The antibody in this design covers a mixed surface on a bacterial integron gene cassette protein: several strands, the loops beside them and parts of nearby helices, with aromatic side chains lying among charged ones. The binder is an Fv, the paired heavy and light variable domains.

Target sequence: MDSKVRILVRKLSDVFADGHVEYRFEAQLHKFRIDHEGPTFWLYISREFAEDHTEEELVTSLVSWNISEAFRSSPKSRWLFLSETGVREVDCEFGKDR

Starting binder: VH: EVQLVQSGAEVKKPGESLRISCKGSGYSSTDSFIEWVRQMPGKGLEWMGDIYPDISFINYSPSFQGHVTISADKSISTAYLQWSSLKASDTAMYYCARMPSKGKLGFSYWGQGTLVTVSS VL: DIVMTQTPLSLPVTPGEPASISCKSSQSLLEFLGGSKQLTWYLQKPGQSPQLLIYWASNRASGVPDRFSGSGSGTDFTLKISRVEAEDVGVYYCQNRYRQTATFGQGTKLEIK

Structure prediction before any mutation:
């Protein structure tokens, strides 16, 4: 699991030239906050999805859903949730402490 | 084999409360949205809302917001649809559905439907 | 909210002939996550629960014959059946997801004439 988190953090921090990613695991979710000069973006990955997929599959999922472009093109913060059924847009309440 | 099994048909009067259920079996997972869909007699499908049970994250169609309550008990793999006061216009077939977990995107699973009849 | 408009609403077809069903969204799905991946097609055969036909606009679900194909992007999507068979009778629905909600089209009833 640590190697999966590390590769995802690296991939997400490359979305913006000045990007920085904070990570935590809480409430069965892998939570990635992407900070840069601009709005903050969030990616949530379910525990089961992260466990059931390889590093390569996880990175491929980010590419296949155009997550980098979904963040880069947005003038406002976005919250995205990756699970077996694909990526869904959620809101700031999805990832709050439970 | 994945299955969604819904509670049995209901015959109710206006003003009564009702909770119907959708139990998942065939694999243990709360890592999927459970969706509720209404089909009025002779009409099309209407998306009512969904829930991600693991954290009780609930979304409603604007048409159903405030009219029904969606909930879940993840410990028994069951989602619920509830009315506090039924109306005759709630007469319909109600389906639950989910996309499968674990890499099977080419599948969806639908419950068998729960017929709710509300009449005087 | 997005409005999904299907045409035609009624589709009588002679067996062996092609059929085409249109689904148009009130807002472009290209502006949304995954592009057109938010578009799904379902078939509800008489007396049955709906079943998945096409996911992500163009991918056939497991067990769906290759005479079914989906296409389109942006606002306009099409389901085609190259040669209609008697077992294809039922009501076809498109569905999208936009932000946190989903919307079905009105349905297209396919009948053998």
């Amino acid at each position: 699991m640590d190697s999966k988190v590390r590769i995802l953090v690296r991939k997400l921090s490359d979305v913006f030239a000045d990007g920085h990613v904070e990570y935590r695991f809480e409430a069965q979710l892998h939570k990635f906050r992407i900070d840069h000069e601009g709005p903050t973006f969030w990616l949530y990955i379910s525990r089961e999805f992260a466990e059931d997929h390889t590093e390569e599959e996880l990175v491929t999922s980010l590419v296949s859903w155009n997550i980098s472009e979904a963040f880069r093109s947005s003038p406002k913060s976005r919250w995205l949730f990756l699970s077996e059924t694909g990526v869904r847009e959620v809101d700031c309440e999805f990832g709050k402490d439970r | 084999e994945v299955q969604l099994v819904q509670s049995g048909a209901e015959v109710k009067k206006p003003g009564e409360s009702l909770r119907i259920s959708c139990k998942g079996s065939g694999y243990s997972s709360t890592d999927s949205f459970i969706e509720w869909v209404r089909q009025m007699p002779g009409k099309g499908l209407e998306w009512m809302g969904d829930i991600y049970p693991d954290i009780s994250f609930i979304n409603y169609s604007p048409s159903f917001q405030g009219h029904v309550t969606i909930s879940a008990d993840k410990s028994i793999s069951t989602a619920y649809l509830q009315w506090s006061s039924l109306k005759a216009s709630d007469t319909a077939m109600y389906y639950c559905a989910r996309m499968p977990s674990k890499g099977k995107l080419g599948f969806s699973y639908w419950g068998q439907g729960t017929l709710v009849t509300v009449s005087s | 909210d997005i409005v999904m408009t299907q045409t035609p609403l009624s589709l009588p077809v002679t067996p062996g002939e092609p059929a085409s069903i249109s689904c148009k969204s009130s807002q472009s799905l290209l502006e949304f996550l995954g592009g057109s991946k938010q578009l799904t097609w379902y078939l509800q055969k008489p007396g049955q629960s709906p079943q998945l036909l096409i996911y992500w606009a163009s991918n056939r679900a497991s067990g769906v014959p290759d005479r079914f194909s989906g296409s389109g992007s942006g606002t306009d999507f099409t389901l085609k059946i190259s040669r209609v068979e008697a077992e294809d009778v039922g009501v076809y629905y498109c569905q999208n997801r936009y932000r946190q909600t989903a919307t079905f089209g009105q349905g297209t009833k396919l009948e053998i004439k």

All structures and outcomes here are computed, with designs judged at the predicted interface, and none is measured. Numbering runs sequentially along each chain and follows no antibody scheme. Binder residues are marked heavy or light, and unmarked residues belong to the target. Each round mutates the best design so far, the incumbent, and is compared with it.

## Round 1: heavy D54Y

Heavy D54, in CDR-H2, only grazes target Q28. Swapping it for tyrosine is predicted to stabilize the complex, and the variant becomes the incumbent.

The ring lies against A27 and Q28, probably covering loop surface that a short, charged aspartate cannot. Nearby, heavy I55 gains packing with R98 and heavy F57 with E93, though light Q100 loses a hydrogen bond to the V90 backbone.

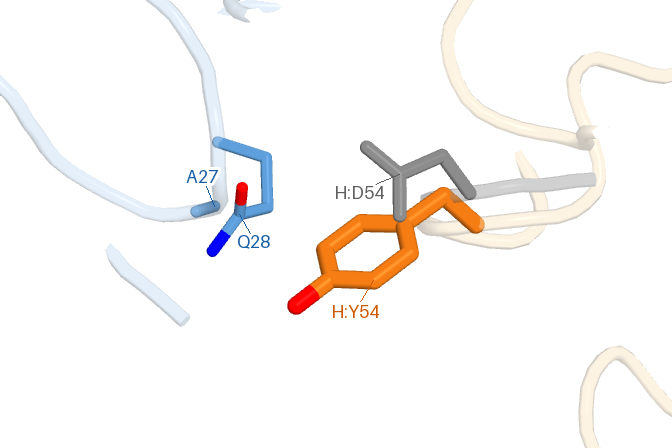
Heavy D54Y beside target A27 and Q28, with the old side chain gray, the new one orange and target residues blue. Here and below, any dashes link polar atoms that lie close in one sampled model; the discussion ignores those that don't recur across predictions.

## Round 2: light F32Q

Light F32, in CDR-L1, rests on target R78 and E89. With glutamine here, predicted binding is reduced.

The binder shifts, and the backbone of light Q32 hydrogen-bonds to N66. Heavy-chain salt bridges form with R47 and E48, but heavy Y52 leaves F94. The phenyl ring may help hold the original orientation.

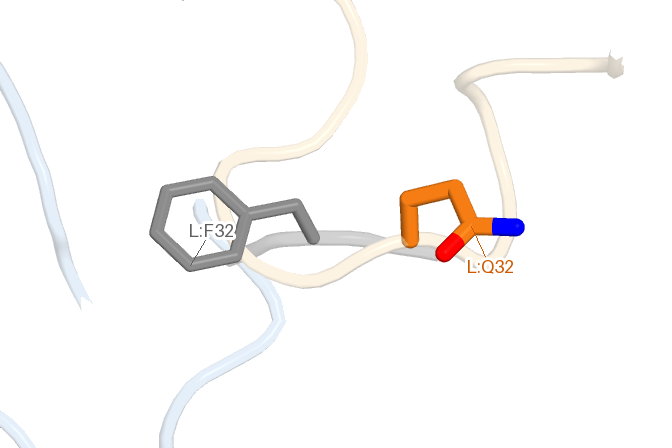
Light F32Q, with the old binder overlaid on the new pose and no target residue near enough to draw.

## Round 3: heavy D31S/Y52P/F57I

Heavy D31 hydrogen-bonds to S46 and sits against the like-charged E48. Heavy Y52 contacts F81 and F94, while heavy F57 spans V90, D91, E93 and F94. The triple mutant is strongly disfavored by the calculation.

No reliable pose emerges. Removing two rings around F94 is a plausible cause, though the mutations cannot be separated.

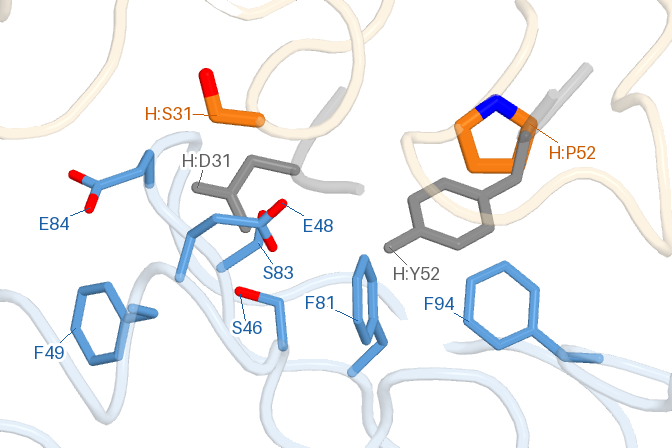
Heavy D31S/Y52P with target residues including S46, E48, F81 and F94.

## Round 4: heavy M99L

Heavy M99, in CDR-H3, leans on target T85. The leucine variant is expected to be a weaker binder.

Leucine hardly reaches T85, and light L33 loses contact with W65. Methionine's longer, flexible chain probably fits this gap better than a branched one.

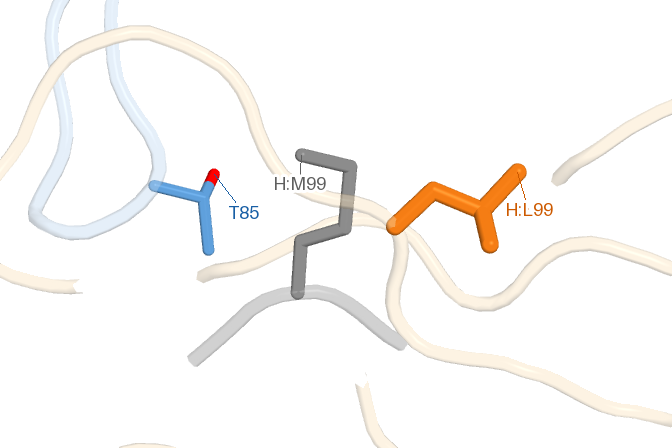
Heavy M99L next to target T85.

## Round 5: heavy D31R/K102Y, light G34Y

Heavy D31 lies by S46 and E48, heavy K102 brushes E84, and light G34 has no stable partner. Predicted binding falls sharply when all three change.

The new contacts look attractive: heavy R31 forms a salt bridge with E48, and both tyrosines reach W65. But the pose moves, and heavy I55, heavy M99 and light L33 each lose a contact. The added bulk may displace the binder.

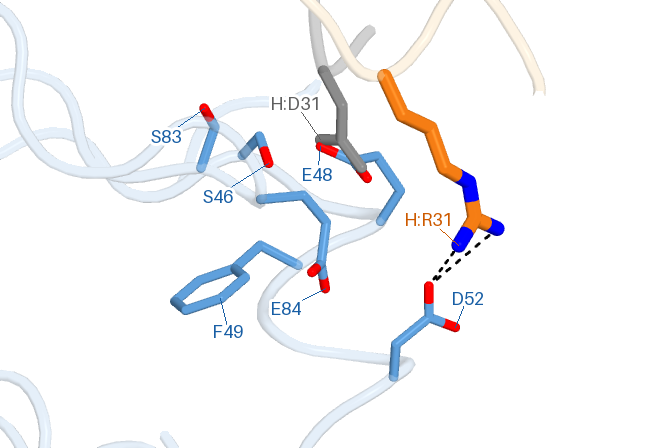
Heavy D31R with target residues including S46, E48 and E84.

## Round 6: heavy P100G, light E31K/G34S

Heavy P100 just reaches T85, light E31 just reaches R78, and light G34 makes no lasting contact. The combination is predicted to destabilize the complex greatly.

Heavy G100 still skims T85, neither new light residue engages, and heavy I55 loses R98. With contacts also gained elsewhere, these changes explain little. Trading rigid proline for glycine may loosen CDR-H3.

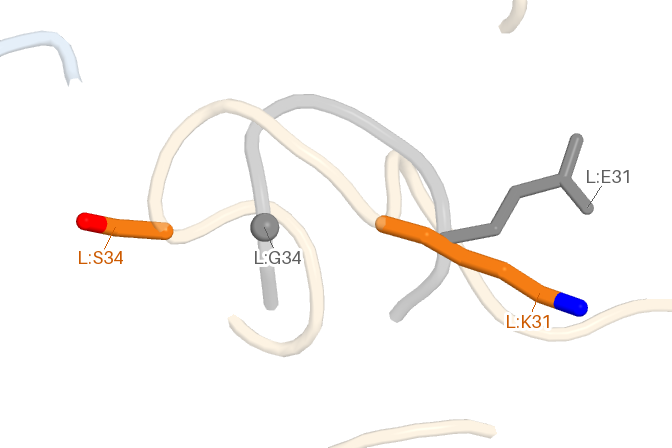
Light E31K/G34S, with the old binder overlaid on the new pose and no target residue in drawing range.

## Round 7: heavy T30V, light G34D/Q100H

Heavy T30 grazes E48 and light G34 is free, whereas light Q100, in CDR-L3, lies against V90 and D91 and hydrogen-bonds to D91. This variant is expected to be a much weaker binder.

The model cannot place it with confidence. Light Q100 has the most contact to lose, but the blame cannot be assigned.

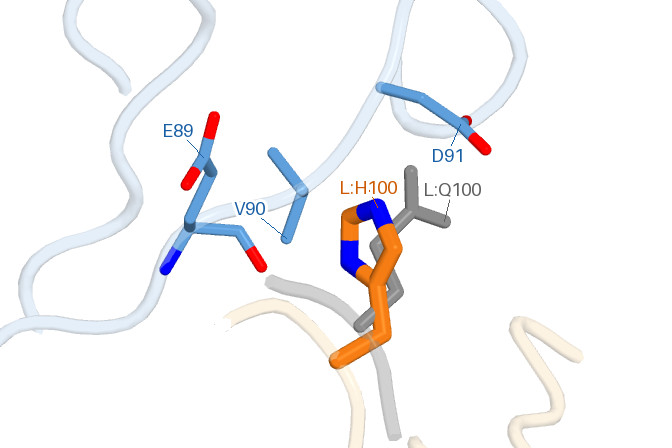
Light Q100H beside target E89, V90 and D91.

## Round 8: heavy Y52E/S101T/G103A

Heavy Y52 sits against F81 and F94, heavy S101 lightly contacts E84, and the heavy G103 backbone hydrogen-bonds to E84. The calculation strongly disfavors the set.

The pose is again uncertain. A carboxylate is a poor partner for two phenylalanines, although the CDR-H3 mutations may contribute.

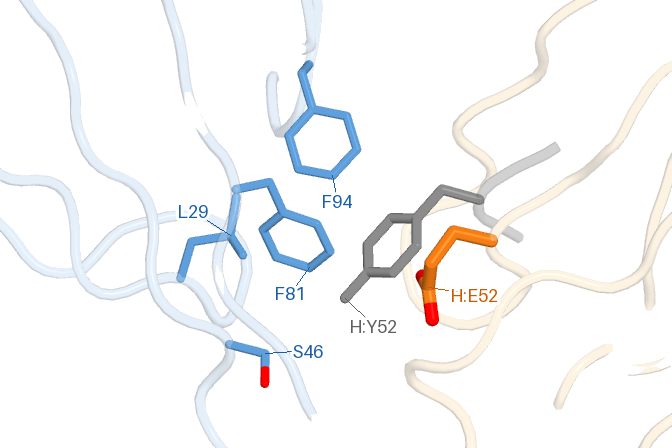
Heavy Y52E among target L29, S46, F81 and F94.

## Round 9: heavy F33Y

Heavy F33, in CDR-H1, presses against F81 and R88. Adding one hydroxyl greatly reduces predicted binding.

No dependable pose remains. The site probably fits phenylalanine closely, leaving no room or polar partner for the extra group.

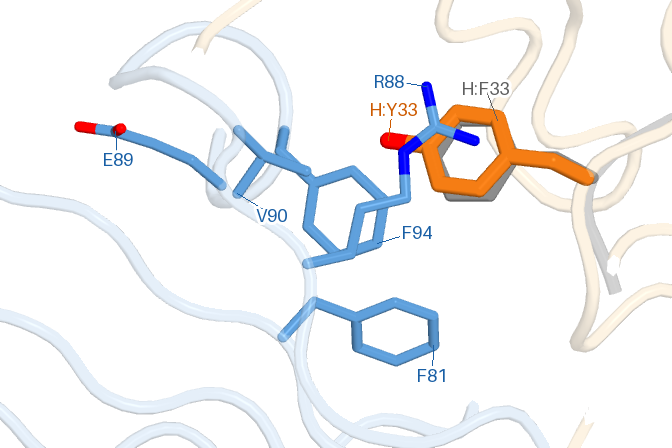
Heavy F33Y overlaid on the earlier pose, with target F81, R88, E89, V90 and F94.

## Round 10: heavy T30I, light L33I/K37R

Heavy T30 skims E48, and light L33 contacts W65, A70, L80 and V87. Light K37 has no steady partner in the incumbent. The trio is favored by the calculation, and all three mutations join heavy D54Y in the new incumbent.

Light R37 lies against W65 and hydrogen-bonds to the S64 backbone. Light I33 keeps L80 and V87, while heavy I30 makes no lasting contact. Arginine's flat guanidinium suits both a tryptophan ring and a backbone carbonyl, which may explain the gain, but no mutation is tested alone.

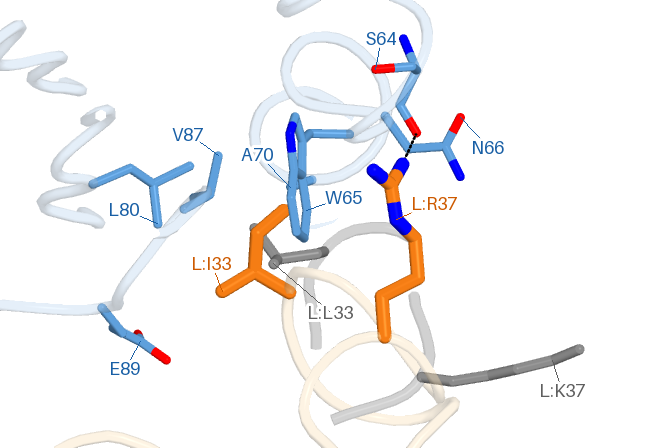
Light L33I/K37R with target residues including S64, W65, L80 and V87.

## Round 11: heavy Y54L

Heavy Y54 covers A27 and Q28. Leucine in its place is predicted to destabilize the complex substantially.

It touches the same two residues, yet heavy I55 loses R98 and heavy F57 loses D91 and E93. New contacts with E48 apparently do not compensate. The tyrosine may help seat the whole CDR-H2 loop.

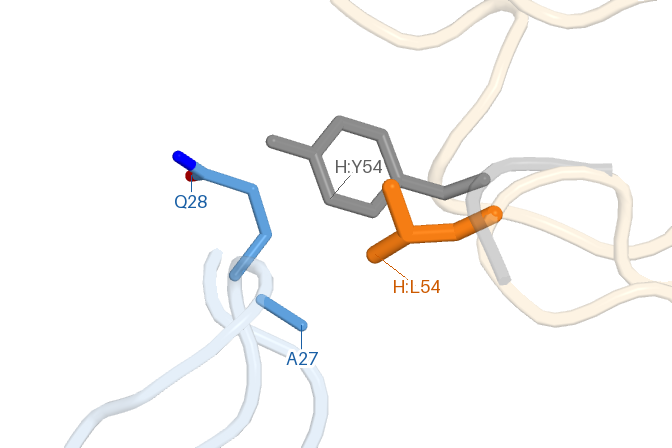
Heavy Y54L against target A27 and Q28.

## Round 12: heavy G106L, light Q38N/Q100N

Heavy G106 has no regular contact. Light Q38 hydrogen-bonds to the V87 backbone, and light Q100 engages V90 and D91. Predicted binding is far lower for this variant.

In a shifted pose, light N38 bonds to the T85 backbone and light N100 to that of E89. Heavy L106 finds no partner, and light R37 loses S64 and W65. The shorter amides may be unable to reach the original partners.

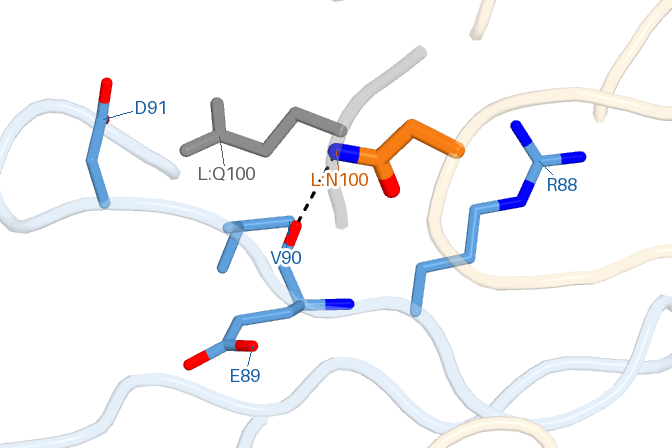
Light Q100N near target R88, E89, V90 and D91.

## Round 13: heavy Y52V, light R37T/Q100K

Heavy Y52 contacts F81 and F94, light R37 holds S64 and W65, and light Q100 meets V90 and D91. A much weaker binder is expected from replacing them.

The binder moves. Heavy V52 keeps only F81, light T37 makes no steady contact, and light K100 lies along E89 and D91, its backbone bonded to R88. Heavy I55 also leaves F94, so thinner coverage of the aromatic residues is a likely cost.

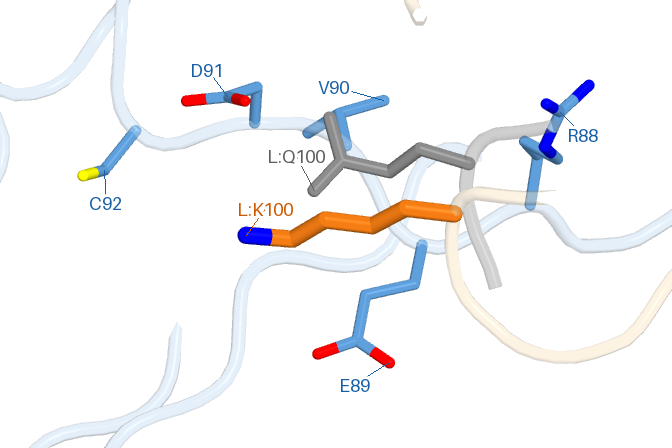
Light Q100K alongside target R88 through C92.

## Round 14: heavy S29I/P100G, light Q100N

Heavy S29 has no stable contact, heavy P100 brushes T85, and light Q100 bonds to D91 beside V90. These mutations are heavily disfavored by the calculation.

Heavy I29 stays unengaged, heavy G100 still brushes T85, and light N100 only skims R88, E89 and D91. Heavy S101 loses its packing on E84, and light W56 on T85. A shorter amide and a looser CDR-H3 could both matter.

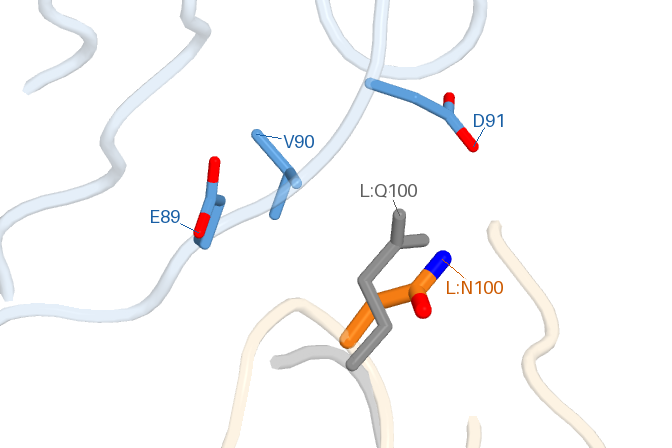
Light Q100N with target E89, V90 and D91.

## Round 15: heavy F33L

In this incumbent, heavy F33 touches F81, R88 and F94. Leucine brings a large drop in predicted binding.

As with tyrosine, the pose becomes unreliable. Hydrophobicity alone seems insufficient, and the site appears to need the size and flatness of a plain phenyl ring.

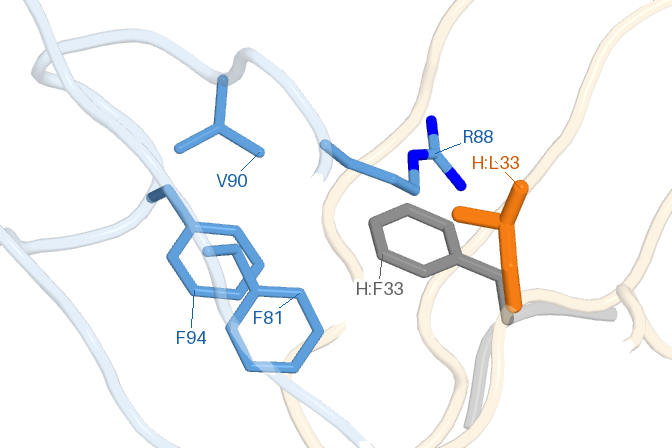
Heavy F33L overlaid on the earlier pose, with target F81, R88, V90 and F94.

## Round 16: heavy M99L/P100G, light Q100N

Heavy M99 rests on T85 and R88, heavy P100 grazes T85, and light Q100 contacts V90 and D91. Together, the substitutions are predicted to destabilize the complex severely.

The pose shifts, with heavy L99 keeping only T85, heavy G100 brushing E48 and E84, and light N100 bonding to the E89 backbone. CDR-H3 gains contacts with D52 and H53, but heavy Y52 loses F94, suggesting another costly move off the aromatic patch.

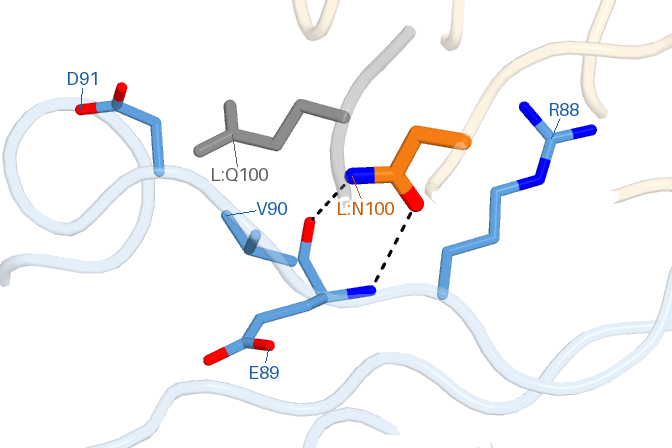
Light Q100N beside target R88 through D91.

## Round 17: heavy Y54R/S101L, light R97Y

Heavy Y54 lies on A27 and Q28, heavy S101 on E84 and T85, and light R97 against the like-charged R88. This design is expected to bind far more weakly.

None of the new side chains holds a contact in the altered pose, and light R37 and light Q38 lose their hydrogen bonds. Any benefit from removing the charge clash is apparently outweighed by lost packing.

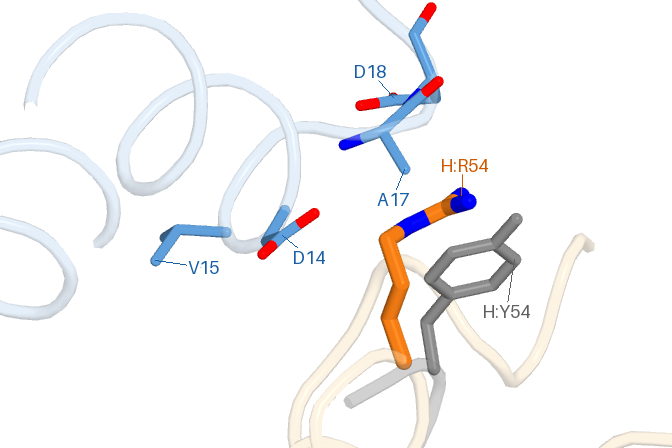
Heavy Y54R, with the old binder overlaid on the new pose, near target D14, V15, A17 and D18.

## What the predictions favor

The best design is the round 10 incumbent, carrying heavy T30I/D54Y and light L33I/K37R. Its modelled interface is confident, and its predicted binding is much improved over the start.

Final binder: VH: EVQLVQSGAEVKKPGESLRISCKGSGYSSIDSFIEWVRQMPGKGLEWMGDIYPYISFINYSPSFQGHVTISADKSISTAYLQWSSLKASDTAMYYCARMPSKGKLGFSYWGQGTLVTVSS VL: DIVMTQTPLSLPVTPGEPASISCKSSQSLLEFIGGSRQLTWYLQKPGQSPQLLIYWASNRASGVPDRFSGSGSGTDFTLKISRVEAEDVGVYYCQNRYRQTATFGQGTKLEIK

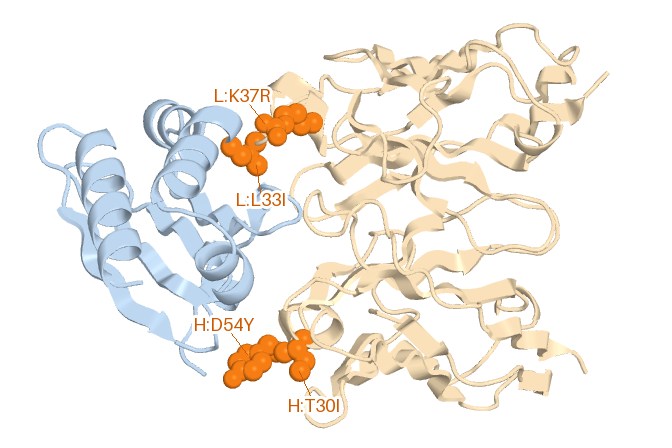
The final complex, with the target pale blue, the binder pale orange and side chains that differ from the start as orange spheres.

The predictions favor rings around target F81 and F94, supplied by heavy F33, Y52 and F57. Single mutations give the clearest support for phenylalanine at heavy 33, tyrosine at heavy 54 over A27 and Q28, methionine at heavy 99 by T85, and phenylalanine at light 32.

The preferred design also pairs heavy D50 with R88 in a salt bridge, sets aliphatic light I33 on L80 and V87, and places light R37 against W65. Glutamines at light 38 and 100 reach the V87 backbone and D91. These preferences are less certain, since none is tested alone.

The calculations argue against shrinking the aromatic residues or adding a hydroxyl at heavy 33. Every variant that replaces heavy P100 or light Q100 also fares badly, though always alongside other mutations. Above all, avoid gaining a salt bridge or hydrogen bond at the price of the pose: in these models, such gains do not make up for the packing that is lost.